# Nanobody substitutions against a CHC2-type zinc finger protein

A tryptophan, directly after a pair of helical arginines, marked the site on the target, a zinc finger CHC2-type domain-containing protein.

Target sequence: MIASNRLRHARFRRTTIDFAAVNRVALPHLEPLCRRWLPGGRRIGAEWVCGNLRGEAGQSCKVNLRTGRWADFAAGQGGGDPVSLAAAVAGIGQAEAARNLARMLDIKVGGGW

Starting nanobody: QWQLVESGGGLVQAGGSLRLSCTASGFTISDYDMGWYRQTAGNEREWVAFIYDDGSTNYADSVKGRFTISRDNAKNTVYLQMNSLKPEDTAVYYCATLGDKYRGNWFSKFYWGQGTPVTVSS

Co-folded model of the target and the binder:
Amino acid sequence: MIASNRLRHARFRRTTIDFAAVNRVALPHLEPLCRRWLPGGRRIGAEWVCGNLRGEAGQSCKVNLRTGRWADFAAGQGGGDPVSLAAAVAGIGQAEAARNLARMLDIKVGGGW
Amino acid sequence: QWQLVESGGGLVQAGGSLRLSCTASGFTISDYDMGWYRQTAGNEREWVAFIYDDGSTNYADSVKGRFTISRDNAKNTVYLQMNSLKPEDTAVYYCATLGDKYRGNWFSKFYWGQGTPVTVSS
Repeated sequence: MIASNRLRHARFRRTTIDFAAVNRVALPHLEPLCRRWLPGGRRIGAEWVCGNLRGEAGQSCKVNLRTGRWADFAAGQGGGDPVSLAAAVAGIGQAEAARNLARMLDIKVGGGW
Repeated sequence: QWQLVESGGGLVQAGGSLRLSCTASGFTISDYDMGWYRQTAGNEREWVAFIYDDGSTNYADSVKGRFTISRDNAKNTVYLQMNSLKPEDTAVYYCATLGDKYRGNWFSKFYWGQGTPVTVSS
């Protein structure tokens, strides 16, 4: 079968992660994700608003629920998408965050997933 | 084991109504955020409505004012009342858990039902 030859040549390499696909699929789930990750926050309009990435109450950390752009103004951190938010919240790399999001959301994404 | 079973789908004329049900077994729905999603062939699932463990709700813009999510904790069941149905509401509808926010696992898996098809004819 063709798969056996490809597995031999690919055994030393990780499959390339399609970050754009993971971000696109995660984006509509972002409000329930923010409820989990940032539990002291609340939705205000199109944003999840809290104090910091530890999820404490406050006004200085914001996640745009439509775009996935986020900033923790007190800490001087920010990112552009759900994968970067997951990585920052969990304290892990973006490749690991993307793998975890895909598993969590049961996503069959195209490309290297 | 946890299961979610959707029912109540079918064929309905535009302007009509359907009520979808999602009965859970193996866990208590009131401890979880719950949601309805829908999917058309060749597309990714899209969010429809959420009901959170505190009872608050949120709706996709395309369904606001027409759809209502609710739950009956005694029956361990989540409902989606769909009114003023349009042909673009045609999809397979899925019930899902949105994870247990109190248990602290950043990446706990969402659980999905098998889906119930809804067809809205013009």

All structures and binding outcomes were predictions from modeled interfaces, not measurements. Numbering is sequential along each chain, not by an antibody scheme. Substituted residues belong to the binder, and their contact partners to the target. Each mutant was built on the best design so far, and its substitutions were carried forward only where stated.

1. D33F/Y52F/L98F replaced a salt bridge to R35, a tyrosine that hydrogen-bonded to E31 and lay against R35, and a leucine touching P32. Predicted target engagement fell relative to the start. No reliable pose emerged, so the loss could not be traced to any one change.

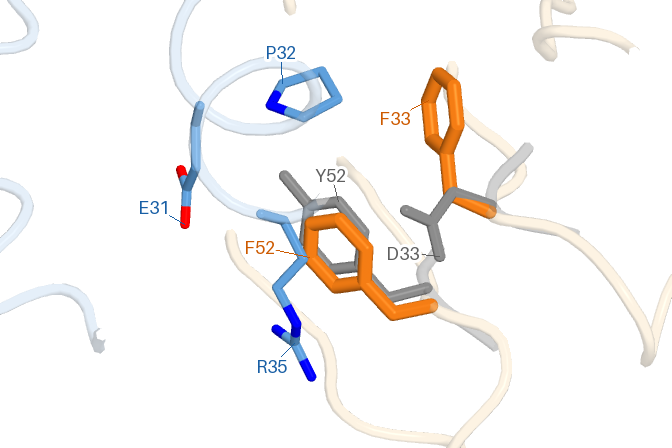
Y52F and D33F, with old side chains in gray, new ones in orange, and target E31, P32 and R35 in blue. Throughout, dashed lines are the polar contacts of just the one model drawn; some don't hold up in repeat predictions, and the text doesn't count them.

2. Y52F/W106P removed the hydroxyl bonded to E31 and an indole resting on W37, V89 and A90. With these swapped in, predicted binding stayed about the same. F52 lay against E31 and R35, while P106 kept only a backbone hydrogen bond to W37. The indole seemed dispensable, at least in this pairing.

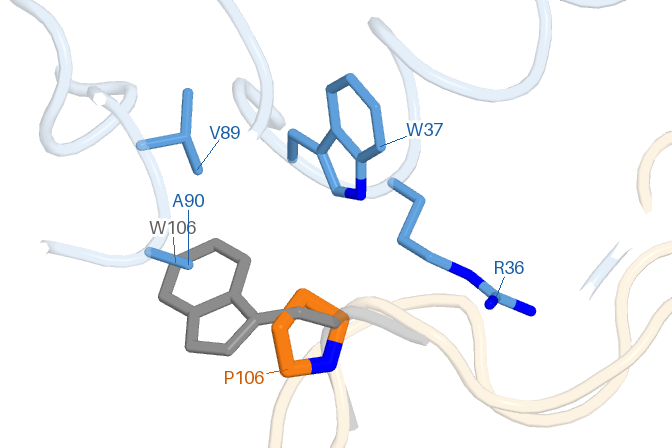
W106P beside target R36, W37, V89 and A90.

3. Y52L/N105Q changed the tyrosine contacting E31 and R35 and an asparagine with a backbone hydrogen bond to R36. As modeled, the pair appeared to impair binding severely. The binder could not be placed confidently; leucine may have been a poor stand-in for a flat ring, though it was not tested alone.

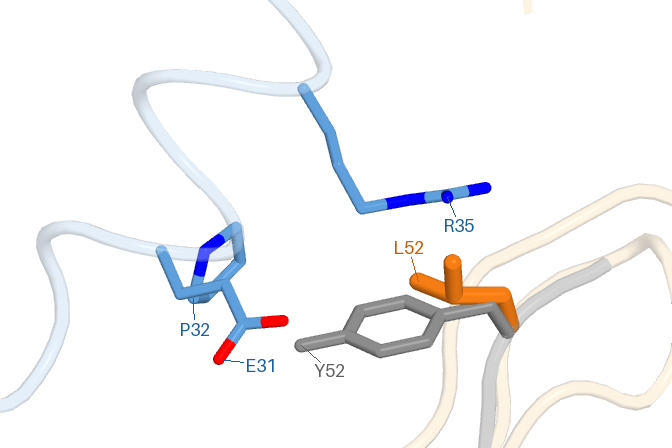
Y52L, overlaid on the earlier pose, with target E31, P32 and R35.

4. N58R replaced an asparagine hydrogen-bonded to E31. Predicted engagement improved, and the substitution was kept. R58 formed a salt bridge with E31, and binder Y52 gained contact with P32. In this background, those gains probably outweighed the nearby positive charge of target R43 and the loss of binder D61's salt bridge to R66 and W112's contact with H29.

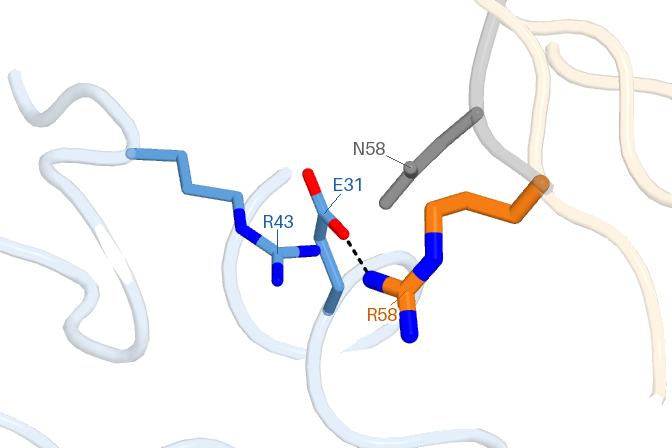
N58R with target E31 and R43.

5. Y52F/N105D altered the tyrosine bonded to E31, now also lying across P32 and R35, and an asparagine grazing R36. The swap gave a far weaker predicted binder. F52 lost the hydrogen bond and the R35 contact, while D105 still only brushed R36. Those losses hardly explained so large a drop, since mutant 2 had tolerated Y52F.

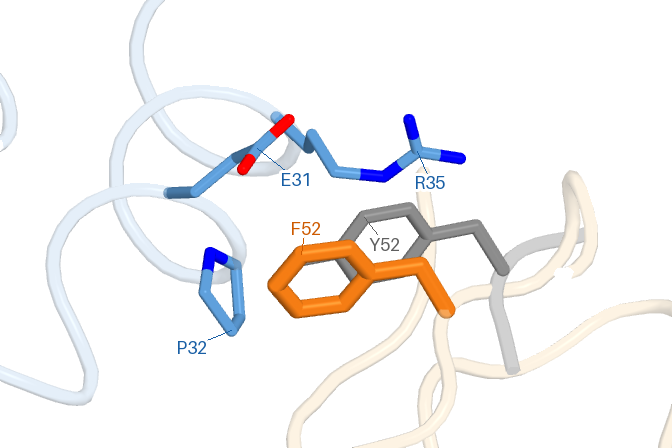
Y52F with target E31, P32 and R35.

6. F50K/F107L/F110I changed three rings: F50 on H29 and P32, F107 in a pocket lined by W37, A86, A90, I92, N100 and L101, and F110 on H29, M104 and L105. Modeled binding was badly impaired, with no dependable pose. Smaller side chains and a new charge plausibly suited these largely nonpolar surfaces poorly, but their effects could not be separated.

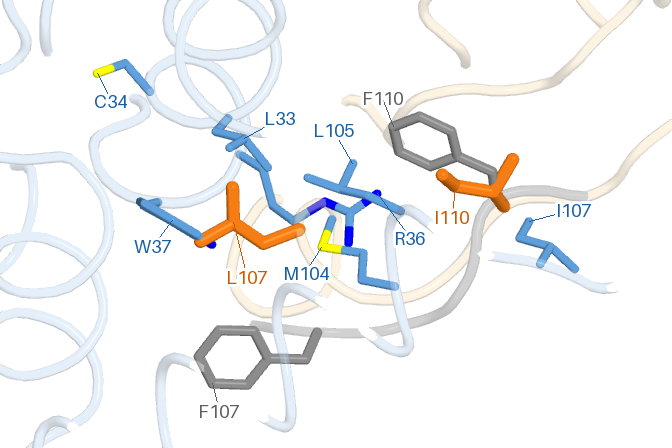
F107L and F110I, overlaid on the earlier pose, with target L33, W37, M104 and L105.

7. Y52F/N105S/S108N removed the hydroxyl bonded to E31, the asparagine grazing R36 and a serine hydrogen-bonded to R36. Computed engagement dropped sharply. The pose was too uncertain to show why.

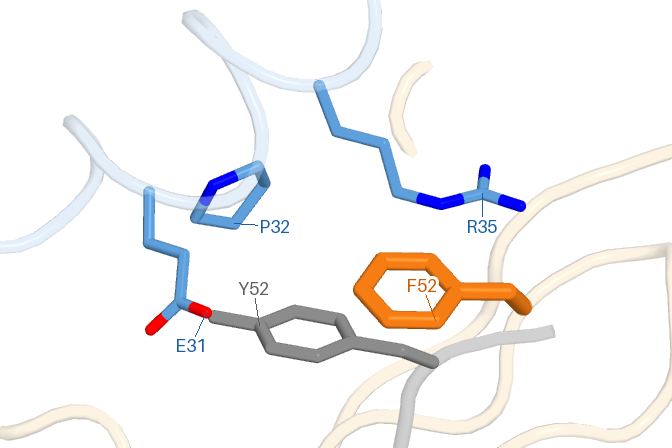
Y52F near target E31, P32 and R35.

8. R103V/N105Q changed an arginine with no steady target partner and the asparagine at the edge of R36. With both swapped in, the binder was predicted to be far weaker and had no settled pose. Direct contacts offered little explanation; the shape of the CDR3 loop may have changed.

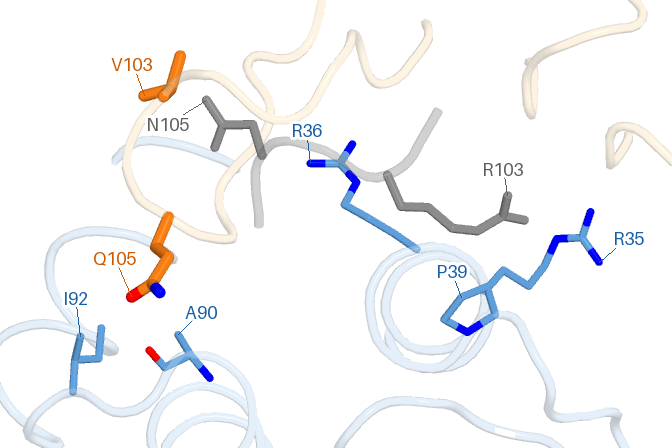
R103V and N105Q, overlaid on the earlier pose, with target R35, R36, P39, A90 and I92.

9. N105D/S108P replaced the same asparagine and the serine hydrogen-bonded to R36. In the model this enhanced binding, and both substitutions were kept. D105 made a backbone hydrogen bond to R36, P108 rested against it, and binder D100 gained a salt bridge to it. Proline restricts the backbone and may have steadied the loop around this arginine, though its contribution was not isolated.

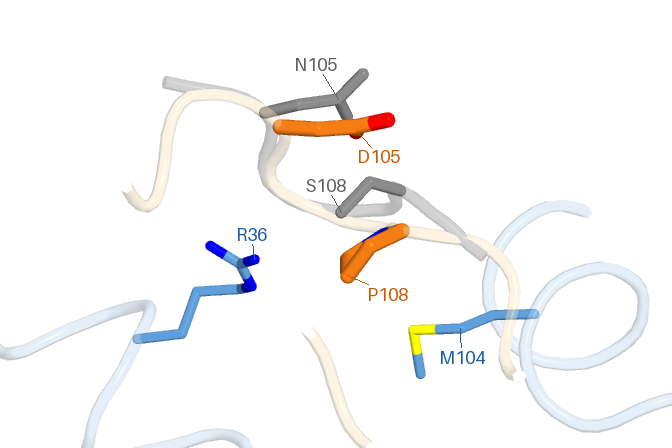
S108P and N105D with target R36 and M104.

10. S56R/W106N/F107N changed a serine without steady contacts, the tryptophan on W37, V89 and A90, and the pocket phenylalanine. Predicted engagement was greatly reduced, and no reliable pose was found. Small polar amides were probably poor replacements for rings covering a hydrophobic surface.

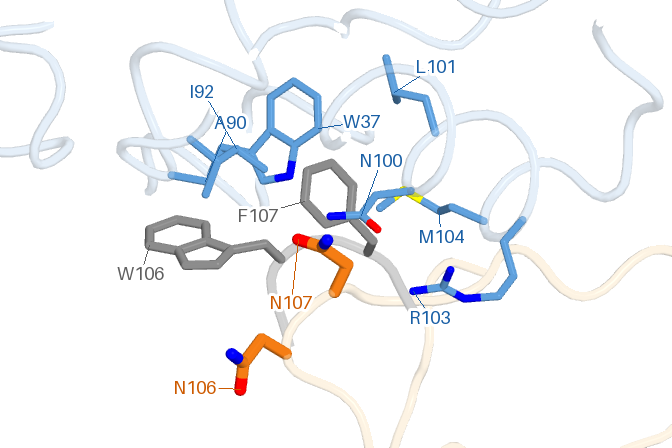
F107N and W106N with target W37, A90, I92, L101 and M104.

11. S56W/G99E/F107Y enlarged that serine and a glycine skimming R36, and added a hydroxyl to the pocket ring. These swaps left a much weaker predicted binder that could not be placed with confidence. Burying a hydroxyl may have been costly, but crowding at either other position was also possible.

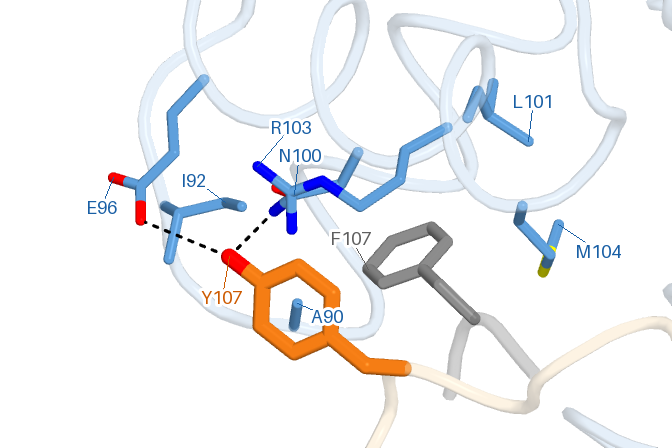
F107Y with target A90, I92, N100, L101 and M104.

12. D53S/R58Y removed salt bridges to R35 and E31, respectively. The modeled pair appeared to impair binding. S53 had no steady partner, Y58 leaned on R35, and binder D33 also lost its salt bridge to R35. The new ring contact apparently did not repay the lost charge pairs.

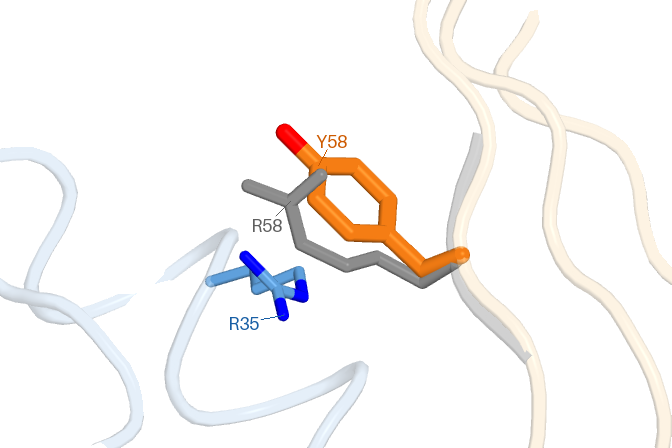
R58Y with target R35, the old binder overlaid on the new pose.

13. D33F/Y52F/R58N changed the aspartate paired with R35, the tyrosine across E31, P32 and R35, and the arginine paired with E31 near R43. Predicted engagement improved, and all three were kept. F33 settled on P32, F52 retained the ring contacts, and N58 hydrogen-bonded to E31. Binder S56 and the T57 backbone gained hydrogen bonds to R35 and R43, respectively. These bonds, more cover for P32 and less repulsion from R43 may together have offset the lost salt bridges, which included those of binder D53 and D100.

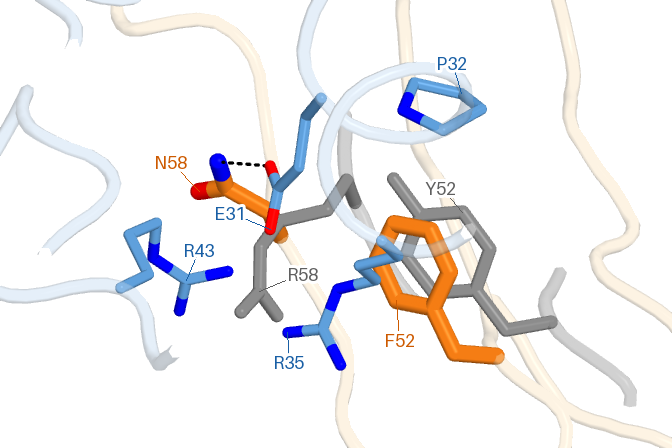
Y52F and R58N with target E31, P32, R35 and R43.

14. F52V/L98F/F107M replaced the ring across E31, P32 and R35, a leucine lightly touching P32, L33, R36 and M104, and the pocket phenylalanine. The binder ended up far weaker in prediction, without a trustworthy pose. Lost ring contacts or crowding at binder position 98, also enlarged in mutant 1, could have been responsible.

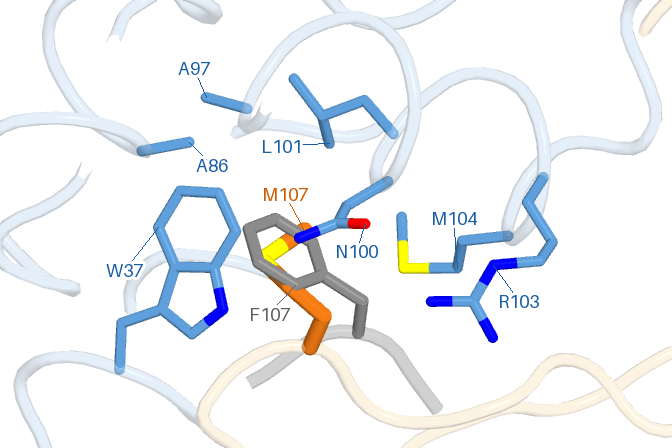
F107M with target W37, A86, N100, L101 and M104.

15. D53E/F110L lengthened an aspartate that now lacked a steady partner and shrank the residue on H29, M104 and L105. Modeled binding was enhanced, and both were kept. E53 remained unpaired and L110 touched only H29. Binder Y37 gained contact with P28, and L98 with P32 and, by a backbone hydrogen bond, R36, while binder S56, D105 and P108 lost contacts. The interface may have resettled, but this mixed exchange did not clearly explain the gain.

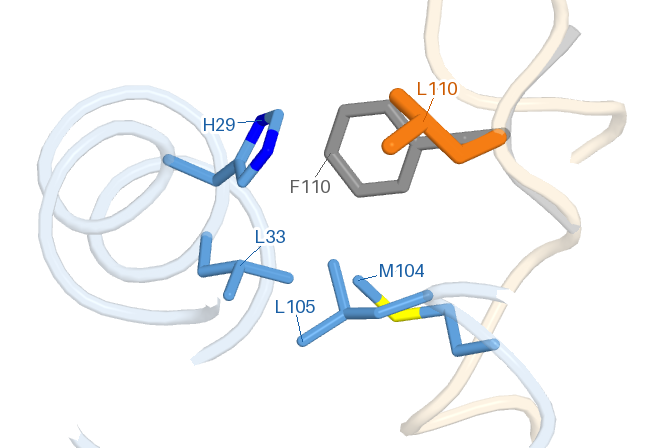
F110L with target H29, L33, M104 and L105.

16. F33R replaced the ring resting on P32. Computed engagement fell steeply, and no dependable pose remained. Arginine was probably repelled by target R35 and R36, consistent with both aspartate and phenylalanine having been accommodated here.

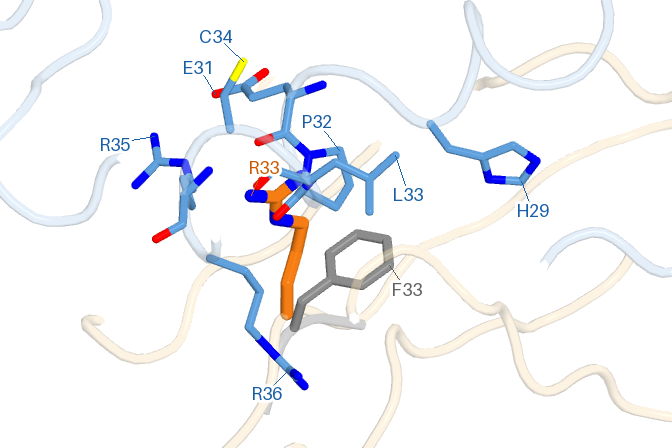
F33R, overlaid on the earlier pose, with target E31, P32, R35 and R36.

17. F52W/D100S/L110V changed the ring across E31, P32 and R35, an aspartate grazing R36 and the leucine on H29. Swapping these in gave a far weaker predicted binder in a different pose. W52 lay on R69, W70, A71 and F73, S100 brushed G79 and G80, and V110 touched G76. The move suggested that this combination fitted the original site poorly.

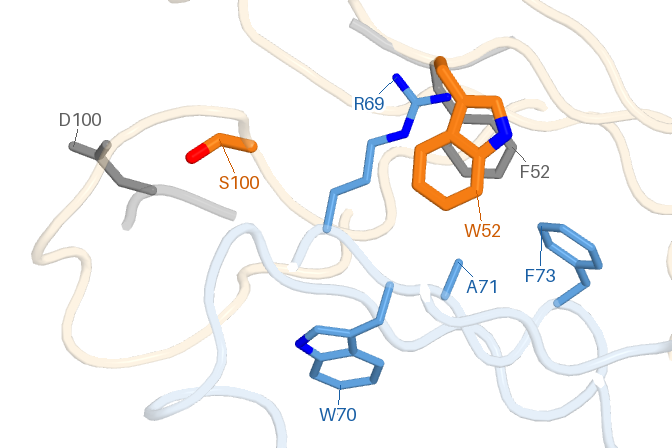
F52W and D100S with target R69, W70, A71 and F73, the old binder overlaid on the new pose.

18. K101E/Y102D/L110F changed a lysine lying against R36, a tyrosine without steady contacts and the leucine on H29. As modeled, the mutant impaired binding. E101 formed a salt bridge with R36 and F110 regained M104 and L105, while binder Y37 lost P28. The contacts did not readily explain the decline, though it agreed with mutant 15 in hinting that leucine suited position 110.

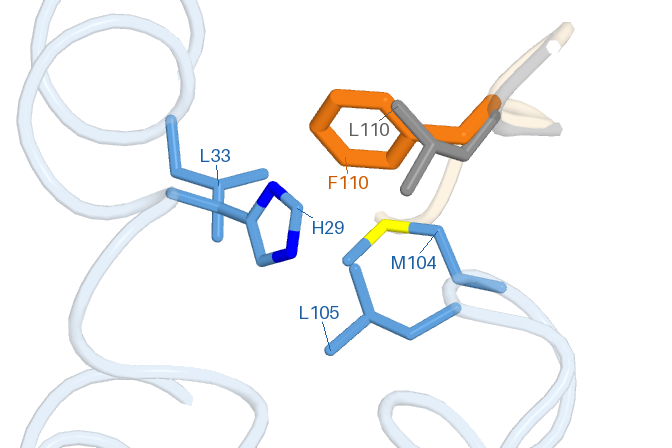
L110F with target H29, L33, M104 and L105.

The best design overall was mutant 15, carrying D33F/Y52F/D53E/N105D/S108P/F110L, with position 58 back at asparagine. It was predicted to bind far better than the start, with a confidently modeled interface.

Final sequence: QWQLVESGGGLVQAGGSLRLSCTASGFTISDYFMGWYRQTAGNEREWVAFIFEDGSTNYADSVKGRFTISRDNAKNTVYLQMNSLKPEDTAVYYCATLGDKYRGDWFPKLYWGQGTPVTVSS

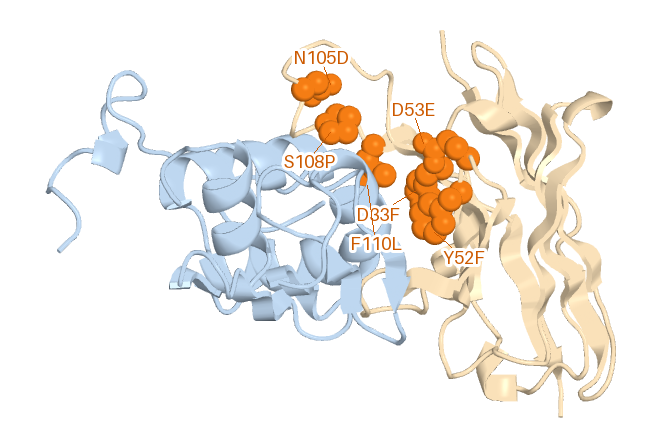
The final complex, with the target in pale blue, the binder in pale orange and side chains differing from the start as orange spheres.

The predictions favored nonpolar cover for two target regions. Binder F33, F50, F52 and L98 gathered around target P32, while binder F107 occupied the pocket formed by target A86, I92, N100, L101 and M104. Every mutant replacing F107 fared far worse, although each carried other changes. Neighboring binder W106 lay on target W37, but its backbone hydrogen bond may have mattered more than its ring.

Around these regions, the favored design had binder Y37, L110 and W112 on target H29, a neutral N58 between target E31 and R43, and acidic E44 and D61 paired with target R24 and R66. Its CDR3, carrying D105 and P108, met target R36 through backbone hydrogen bonds from L98 and G99. The predictions argued most directly against arginine at binder position 33 and, from combined substitutions only, against aliphatic residues or tryptophan at 52, phenylalanine at 98 and glutamine at 105. Extra salt bridges did not reliably improve predicted binding.